# Designing a minibinder against a Brassica F-box associated protein

The target was an F-box associated domain-containing protein from Brassica.

Target sequence: MFEFSCVIENVRYYYGDKGFLWYDEKLKDWRTINGLGLLVRHCRGGSGKIEMADYSGKLLMIWDKYKQYKHHPEKKIWCALIAFEKRNNDDEVWGKVEWANIVRTVPNSCVLLRSEIQAV

Starting binder: NNYVPPTADSPEELRRLKEALKKEEGSNARLIKLELKPKKEDEEEEGKIVNIYVGLPKPKQSAKETYEIMAADTDDEELKAALLAEAAKQ

In silico complex, binder last:
Amino acid sequence: MFEFSCVIENVRYYYGDKGFLWYDEKLKDWRTINGLGLLVRHCRGGSGKIEMADYSGKLLMIWDKYKQYKHHPEKKIWCALIAFEKRNNDDEVWGKVEWANIVRTVPNSCVLLRSEIQAV
Amino acid sequence: NNYVPPTADSPEELRRLKEALKKEEGSNARLIKLELKPKKEDEEEEGKIVNIYVGLPKPKQSAKETYEIMAADTDDEELKAALLAEAAKQ
């Protein structure tokens, strides 16, 4: 089982078995992020390894996704940008997928080791 | 129709990508370096790390287009239908 986290604008975010969570400092507990259920289902179609990074206050997420049929030799590397919004007096966090697309097709055995945002 | 982030995986492609991004976004230009360990049984047997560079997306892709792109590459019919239904709400 893989578990991933990052900090964006002083909020801790987590991705794992229960989908996307944020840490509520007032409650000292992890809470579900609303609005990302379809993204979570899409992300579970891969190896389970993802990358998460802060991009100017938004989540940049990278994952792989297999074809469902067992004999297909290639998978897709996906990238998405996710915006977060607090609602109801900061009691809820909502996520919105602003864009997502395939960035590369690779062999099933290919492993994403890490990612890094760089200036040009 | 579909927005596809520009990518580069060779020095020549990377230079062209950087030039294009600088022209379009100036000092705000960013890219993502992806470090991959590809394994093709007949070509890259040693586990050589490959860097793929991805230009970061422009903000003009609509939510509808996003869900349609996700649905198009989805083999799970129930998920595909849910993604297309979400796209239609946009």
């Amino acid at each position: 089982m893989f578990e991933f986290s990052c900090v964006i604008e002083n909020v801790r975010y987590y991705y794992g078995d229960k989908g996307f969570l944020w840490y509520d400092e007032k409650l000292k507990d992890w809470r579900t992020i609303n609005g990302l259920g379809l993204l979570v289902r899409h992300c579970r179609g891969g190896s389970g390894k993802i990358e998460m990074a802060d991009y100017s206050g938004k989540l940049l997420m990278i994952w792989d996704k297999y074809k469902q049929y067992k004999h297909h030799p290639e998978k897709k590397i996906w990238c998405a940008l996710i915006a977060f919004e607090k609602r109801n007096n900061d009691d809820e966090v909502w996520g919105k997928v602003e864009w997502a697309n395939i960035v590369r097709t690779v062999p099933n055995s290919c492993v994403l080791l890490r990612s890094e945002i760089q200036a040009v | 129709n579909n927005y596809v982030p520009p990518t580069a995986d060779s020095p020549e492609e990377l230079r062209r990508l950087k030039e294009a991004l600088k022209k379009e976004e100036g000092s705000n230009a960013r890219l993502i370096k992806l470090e991959l360990k590809p394994k093709k049984e007949d070509e890259e047997e040693e586990g050589k790390i490959v860097n793929i560079y991805v230009g970061l997306p422009k903000p003009k892709q609509s939510a509808k287009e996003t869900y349609e792109i996700m649905a198009a590459d989805t083999d799970d019919e129930e998920l595909k239908a849910a993604l297309l239904a979400e796209a239609a709400k946009q």

All structures and binding changes here were computed rather than measured, and reflect how a structure prediction model judged each variant's interface.

## The first strand and the loop after helix 2

The first variant combined Y3N, I32H and D76L, and was predicted to bind far more weakly than the starting design. Binder Y3 had made a backbone hydrogen bond to target N101, I32 in strand 1 had rested on target L60 and I62, and D76 had only grazed the target. The variant could not be placed reliably, so its contacts are unknown. A polar histidine would plausibly suit that aliphatic patch poorly, but its effect was not isolated.

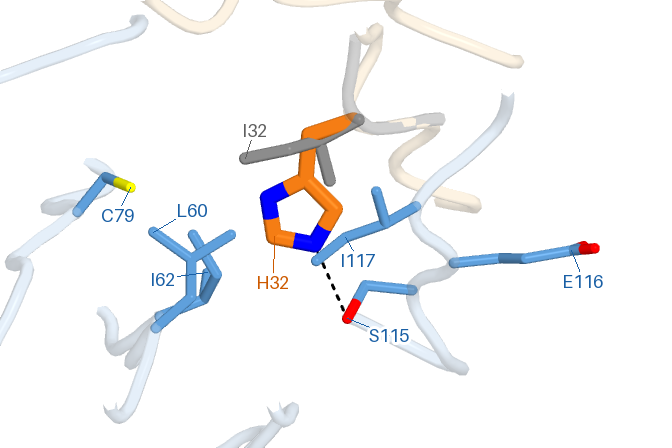
I32H near target L60, I62 and I117, with the old side chain gray, the new one orange and target residues blue. Here and below, any dashes link polar atoms that lie close in one sampled model; some don't hold up in repeat predictions, and the text doesn't count them.

V4I, D75E and D76S together left predicted affinity about the same. In the loop after helix 2, E75 kept contact with target Q68 but lost the aspartate's salt bridge to K67, hydrogen bond to the Q68 backbone and packing against Y69. Binder positions 4 and 76 stayed marginal. New bonds from binder Q61 to target N101 and binder D73 to target K65 may have compensated. The starting design remained the parent.

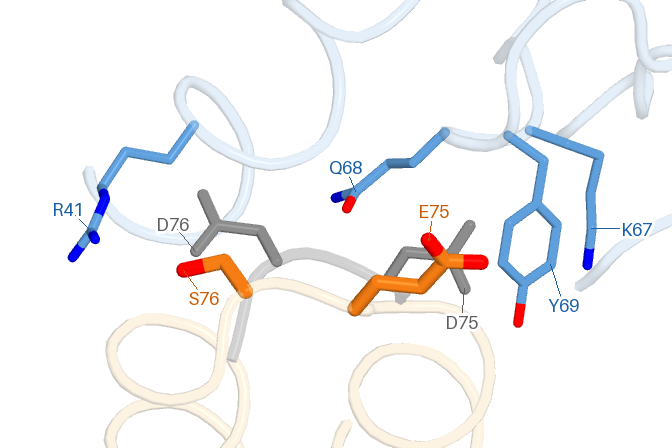
D75E and D76S beside target R41, K67, Q68 and Y69.

## The helices and the loop after strand 2

P57E, I69V and E78K were predicted to improve binding, and this variant became the parent. Loop residue 57 exchanged packing on target W99 for a backbone hydrogen bond to target Y55. In helix 2, the smaller V69 still reached target W78 and N101, while position 78 in helix 3 only brushed target R41 with either charge. Binder Y3 also gained contact with target W99, and binder D73 a backbone hydrogen bond to target K65. Removing proline may have let the loop settle differently, though no single substitution can take the credit.

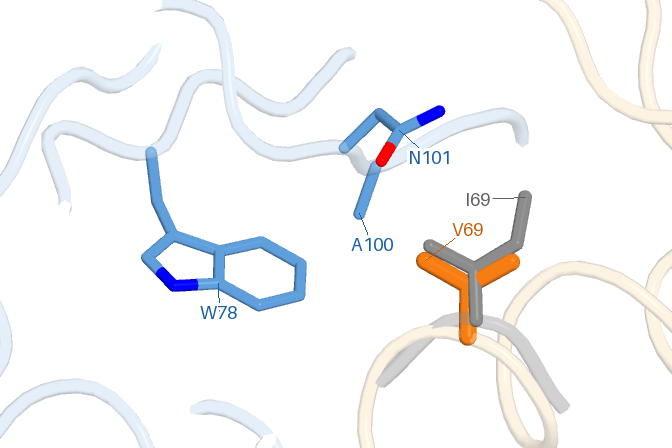
I69V next to target W78, A100 and N101.

## The strands and the N-terminal loop

Predicted affinity was lower with D9W, N28E and L36A. Tryptophan gave up the salt bridge from binder D9 to target R104, E28 lost a backbone hydrogen bond to target Y55, and A36 was too short to reach target L112. Binder L56 also stopped packing against Y55. Any of these losses could have mattered.

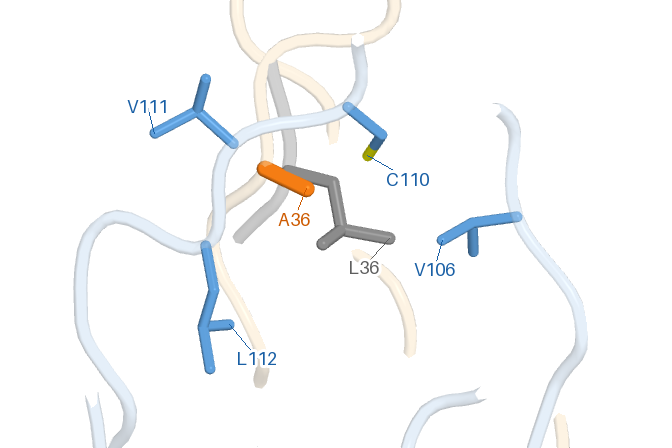
L36A facing target V106, C110, V111 and L112.

With V4H, R30Q and L56Y, the modelled interaction got weaker. H4 stayed peripheral, and Q30 kept the contacts with target Y55 and I117 while adding a hydrogen bond to target S56. In strand 2, Y56 reached target L81 as well as Y55 and W99, but lost its backbone hydrogen bond to Y55. Binder L34 came away from target L112, so the bulkier ring may have nudged the strands.

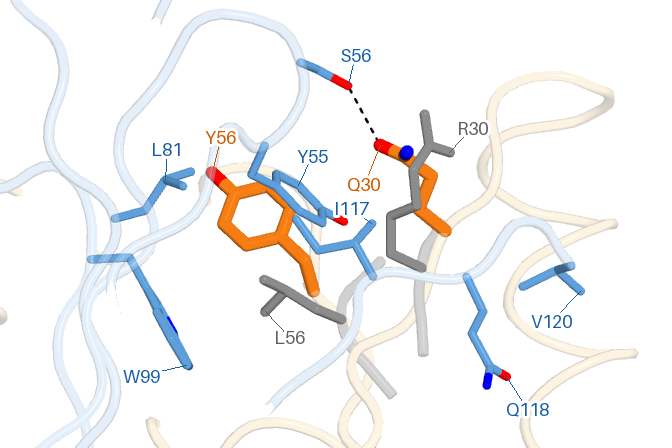
R30Q and L56Y among target Y55, S56, L81, W99 and I117.

V4H alone was predicted to be harmless, and was not kept. Where valine had skimmed target N101, histidine hydrogen bonded to the backbone of target I102, while binder V69 lost contact with N101. This points to R30Q, L56Y or their combination as the likelier cause of the previous decline.

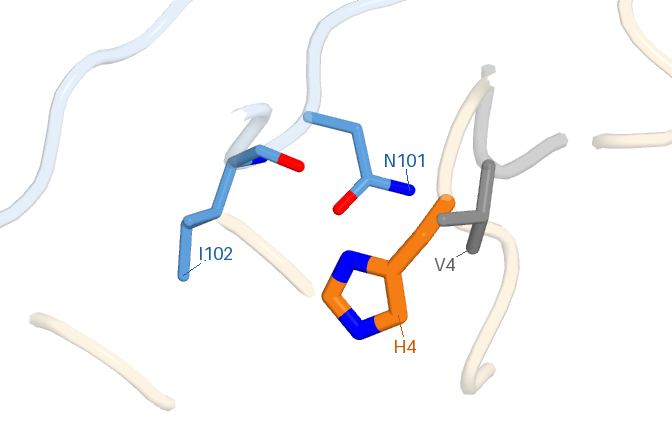
V4H beside target N101 and I102.

L31F made little difference to predicted binding. This strand 1 position kept its backbone pairing with target Q118 and its contact with V120, and the ring added packing on Q118 and A119. However, binder Y3, P5 and Q61 all lost contact with target W99, perhaps cancelling the local gain. The parent kept its leucine.

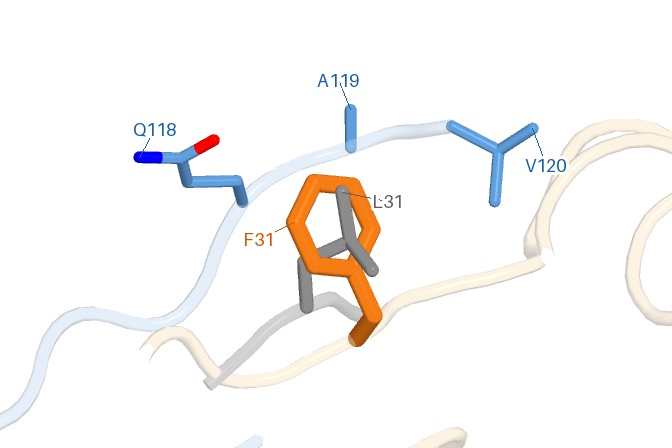
L31F against target Q118, A119 and V120.

## Helices 1 and 3

The combination of L21Y, K78E and L83Y was predicted to impair binding. Y21 in helix 1 lay against target V120 as leucine had, and E78 lost a faint contact with target R41. Y83 in helix 3 stayed on target L38, reached H42 and hydrogen bonded to the backbone of both. Other polar contacts appeared too, but binder Y3 and Q61 left target W99, and binder V69 left target N101. The extra hydrogen bonds may not have repaid the lost packing.

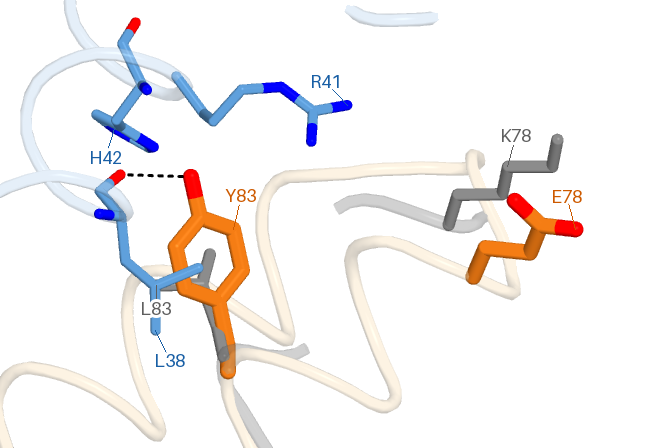
L83Y and K78E near target L38, R41 and H42.

## The paired strand edge

K33P lowered predicted affinity. Binder K33 had formed a backbone hydrogen bond with target E116, one rung in the pairing between strand 1 and the target's last strand. Proline touched target E116 and Q118 but lost that bond. It has no amide hydrogen to donate and fits poorly within a strand, which probably explains the result.

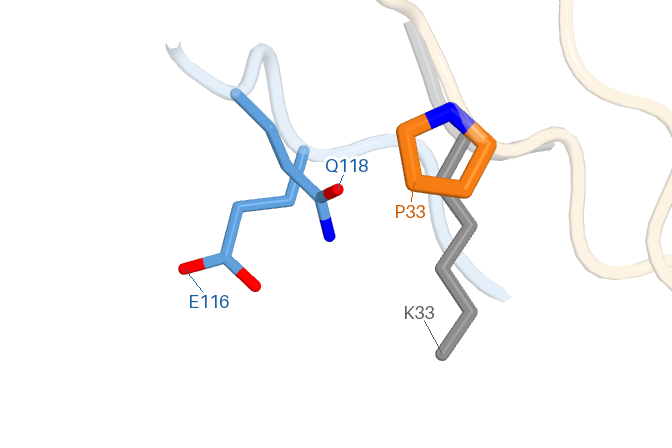
K33P opposite target E116 and Q118.

## The face of helix 2

M70N was predicted to be very harmful. The methionine had nestled among target L39, H42, W78 and A100, whereas asparagine made no stable contact. The binder shifted: its P59 and Q61 left target W99, and its D76 moved onto target W78 and I102. A short polar side chain apparently could not replace a long, flexible one in this largely hydrophobic pocket.

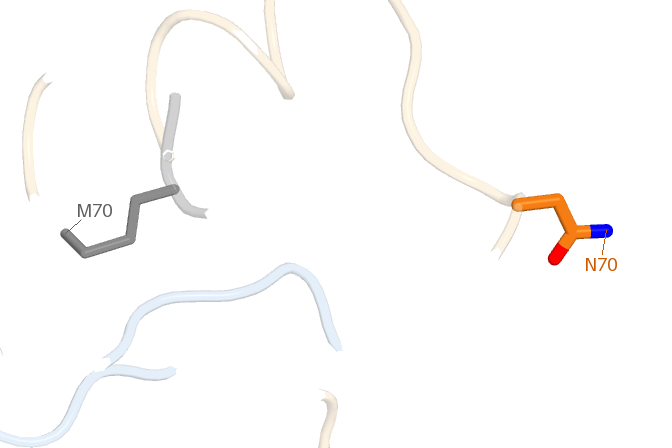
M70N with the old binder laid onto the new pose, and no target residue close enough to be drawn.

Predicted binding held steady with D73E, which was not adopted. Glutamate still lay against target W78 and I102, but lost the aspartate's salt bridge to target K67 and hydrogen bonds to K65 and W78. Either those polar contacts contributed little, or new packing by binder L31 and I32 along the target's last strand made up for them.

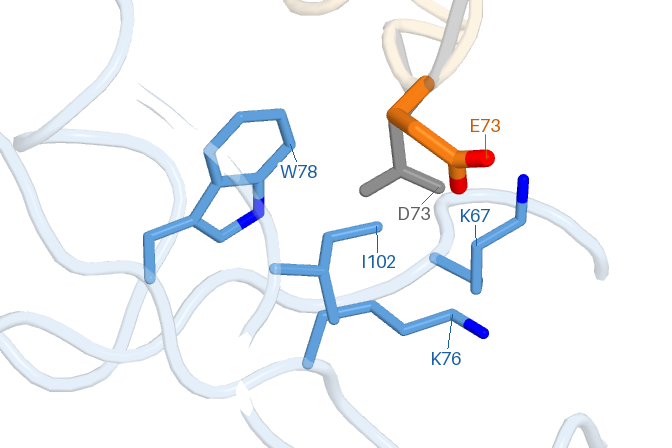
D73E among target K67, K76, W78 and I102.

## The strand side chains and the connecting loops

L36V was predicted to be neutral and was not carried forward. Valine touched target C110 in place of L112, and binder K39 gained a backbone pairing with target S109. This end of strand 1 seemed to tolerate a somewhat smaller hydrophobic residue.

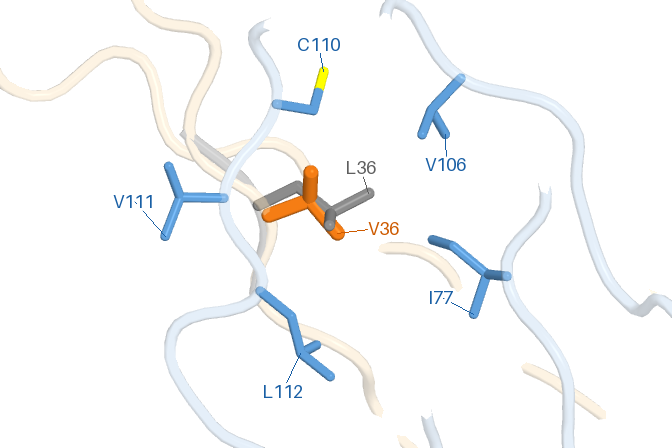
L36V near target V106, C110, V111 and L112.

L31F, K37L and L56M left the modelled interaction about as strong as before, so the parent stayed. F31 again added packing on target Q118. L37 preserved both the backbone pairing with target V111 and the contact with L113, suggesting that lysine's charge was dispensable. M56 lost the backbone hydrogen bond to target Y55 but lay against Y55, L60 and W99. Losing that bond therefore cannot by itself explain the earlier L56Y variant.

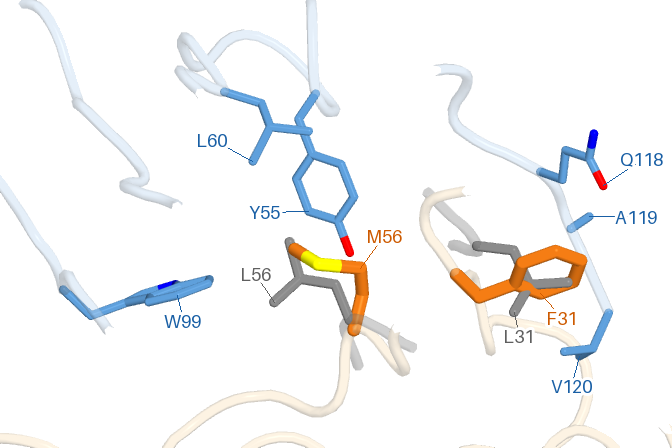
L31F and L56M with target Y55, L60, W99, Q118 and V120.

A variant carrying L36I, L56R and D76P was predicted to bind much more weakly. I36 moved from target L112 to C110, as the tolerated valine had, and P76 settled against target Q68. R56 kept packing on target Y55 but lost the hydrogen bond to it and the contact with W99. Helix 2 also rearranged, with binder M70 leaving target W78 and binder D73 trading target K67 for K65 and K76. A charge in the hydrophobic site at position 56 and a stiffened loop at 76 are both plausible causes.

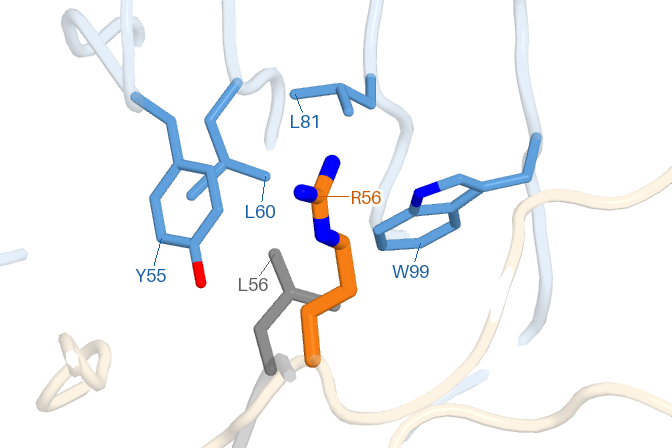
L56R facing target Y55, L60, L81 and W99.

On its own, D76F was predicted to impair binding. Aspartate had hardly touched target Q68, and phenylalanine found no steady partner, so the effect was probably indirect. As in the D76P variant, binder V69 lost target N101, M70 lost target W78, and D73 lost target K67. Since serine had been tolerated in an earlier combination, a small polar residue here may help the loop position helix 2.

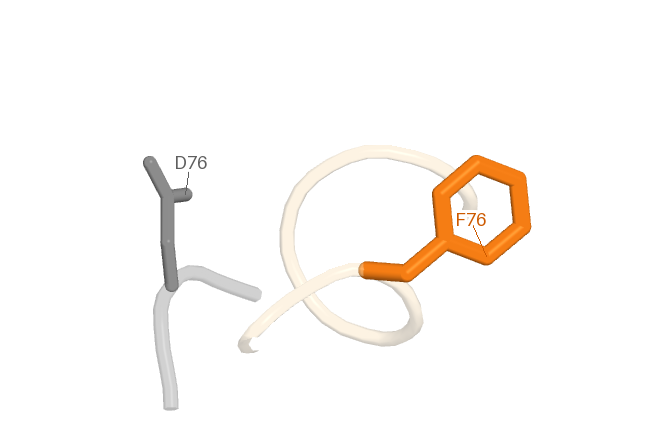
D76F with the old binder overlaid on the new pose, and no target residue near enough to show.

K58E raised predicted affinity, and this variant became the parent. Neither residue, in the loop after strand 2, made a lasting target contact. Nearby, binder L56 gained packing on target L81, while binder D73 lost its hydrogen bond to target W78. The contacts do not clearly explain the gain, although charge reversal could have altered loop shape or longer-range electrostatics.

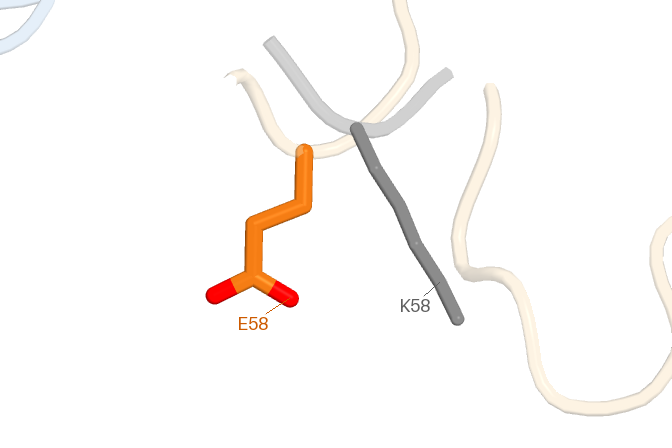
K58E, with no target residue close enough to be drawn.

## The edge of helix 3

L83Q left predicted affinity essentially unchanged and was not kept. Leucine had rested on target L38, while glutamine only skimmed L38 and H42. Binder D73 gained a salt bridge to target K65 and a hydrogen bond to W78, so the lost packing was probably either minor or offset.

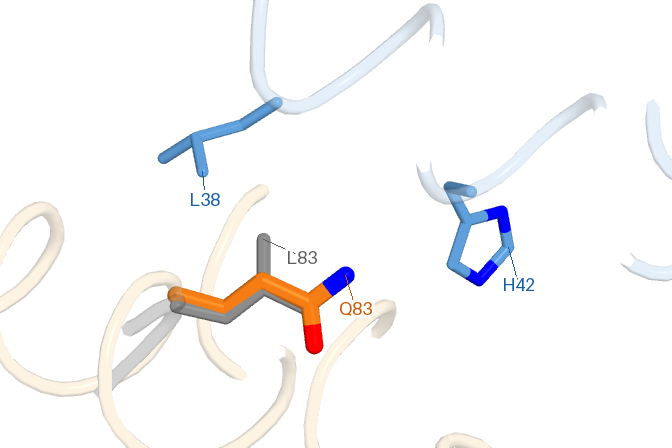
L83Q beside target L38 and H42.

## The whole interface

The best design carried P57E, K58E, I69V and E78K, and was predicted to bind far more tightly than the starting design, with a confidently modelled interface.

Final binder: NNYVPPTADSPEELRRLKEALKKEEGSNARLIKLELKPKKEDEEEEGKIVNIYVGLEEPKQSAKETYEVMAADTDDEKLKAALLAEAAKQ

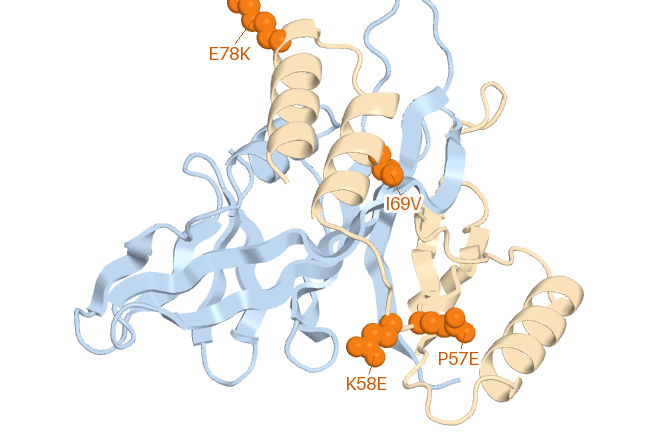
The final complex, with the target pale blue, the binder pale orange and the side chains that differ from the start as orange spheres.

The predictions favor a binder that pairs a strand with the target's last strand and anchors a helix beside target W78. Binder positions 31, 33, 35 and 37 supply the backbone pairing and need residues compatible with a strand, so proline is best avoided, as seen at 33. Between them, hydrophobic residues at 32, 34 and 36 cover target L60, I62, C110 and L112. The clearest side-chain preference is for the long, nonpolar M70 over a short polar residue.

Evidence from combined substitutions is less certain, but favors leucine or methionine over tyrosine or arginine at binder position 56, against target Y55 and W99. It also supports keeping an acidic residue at 9, opposite target R104. In the binder's loops, the predictions prefer glutamate to lysine at 58, and a small polar residue to a bulky hydrophobic one at 76. Positions 4, 31, 73 and 83 each tolerated a replacement, but added local contacts did not reliably raise predicted affinity, particularly when packing on target W78 or W99 was lost.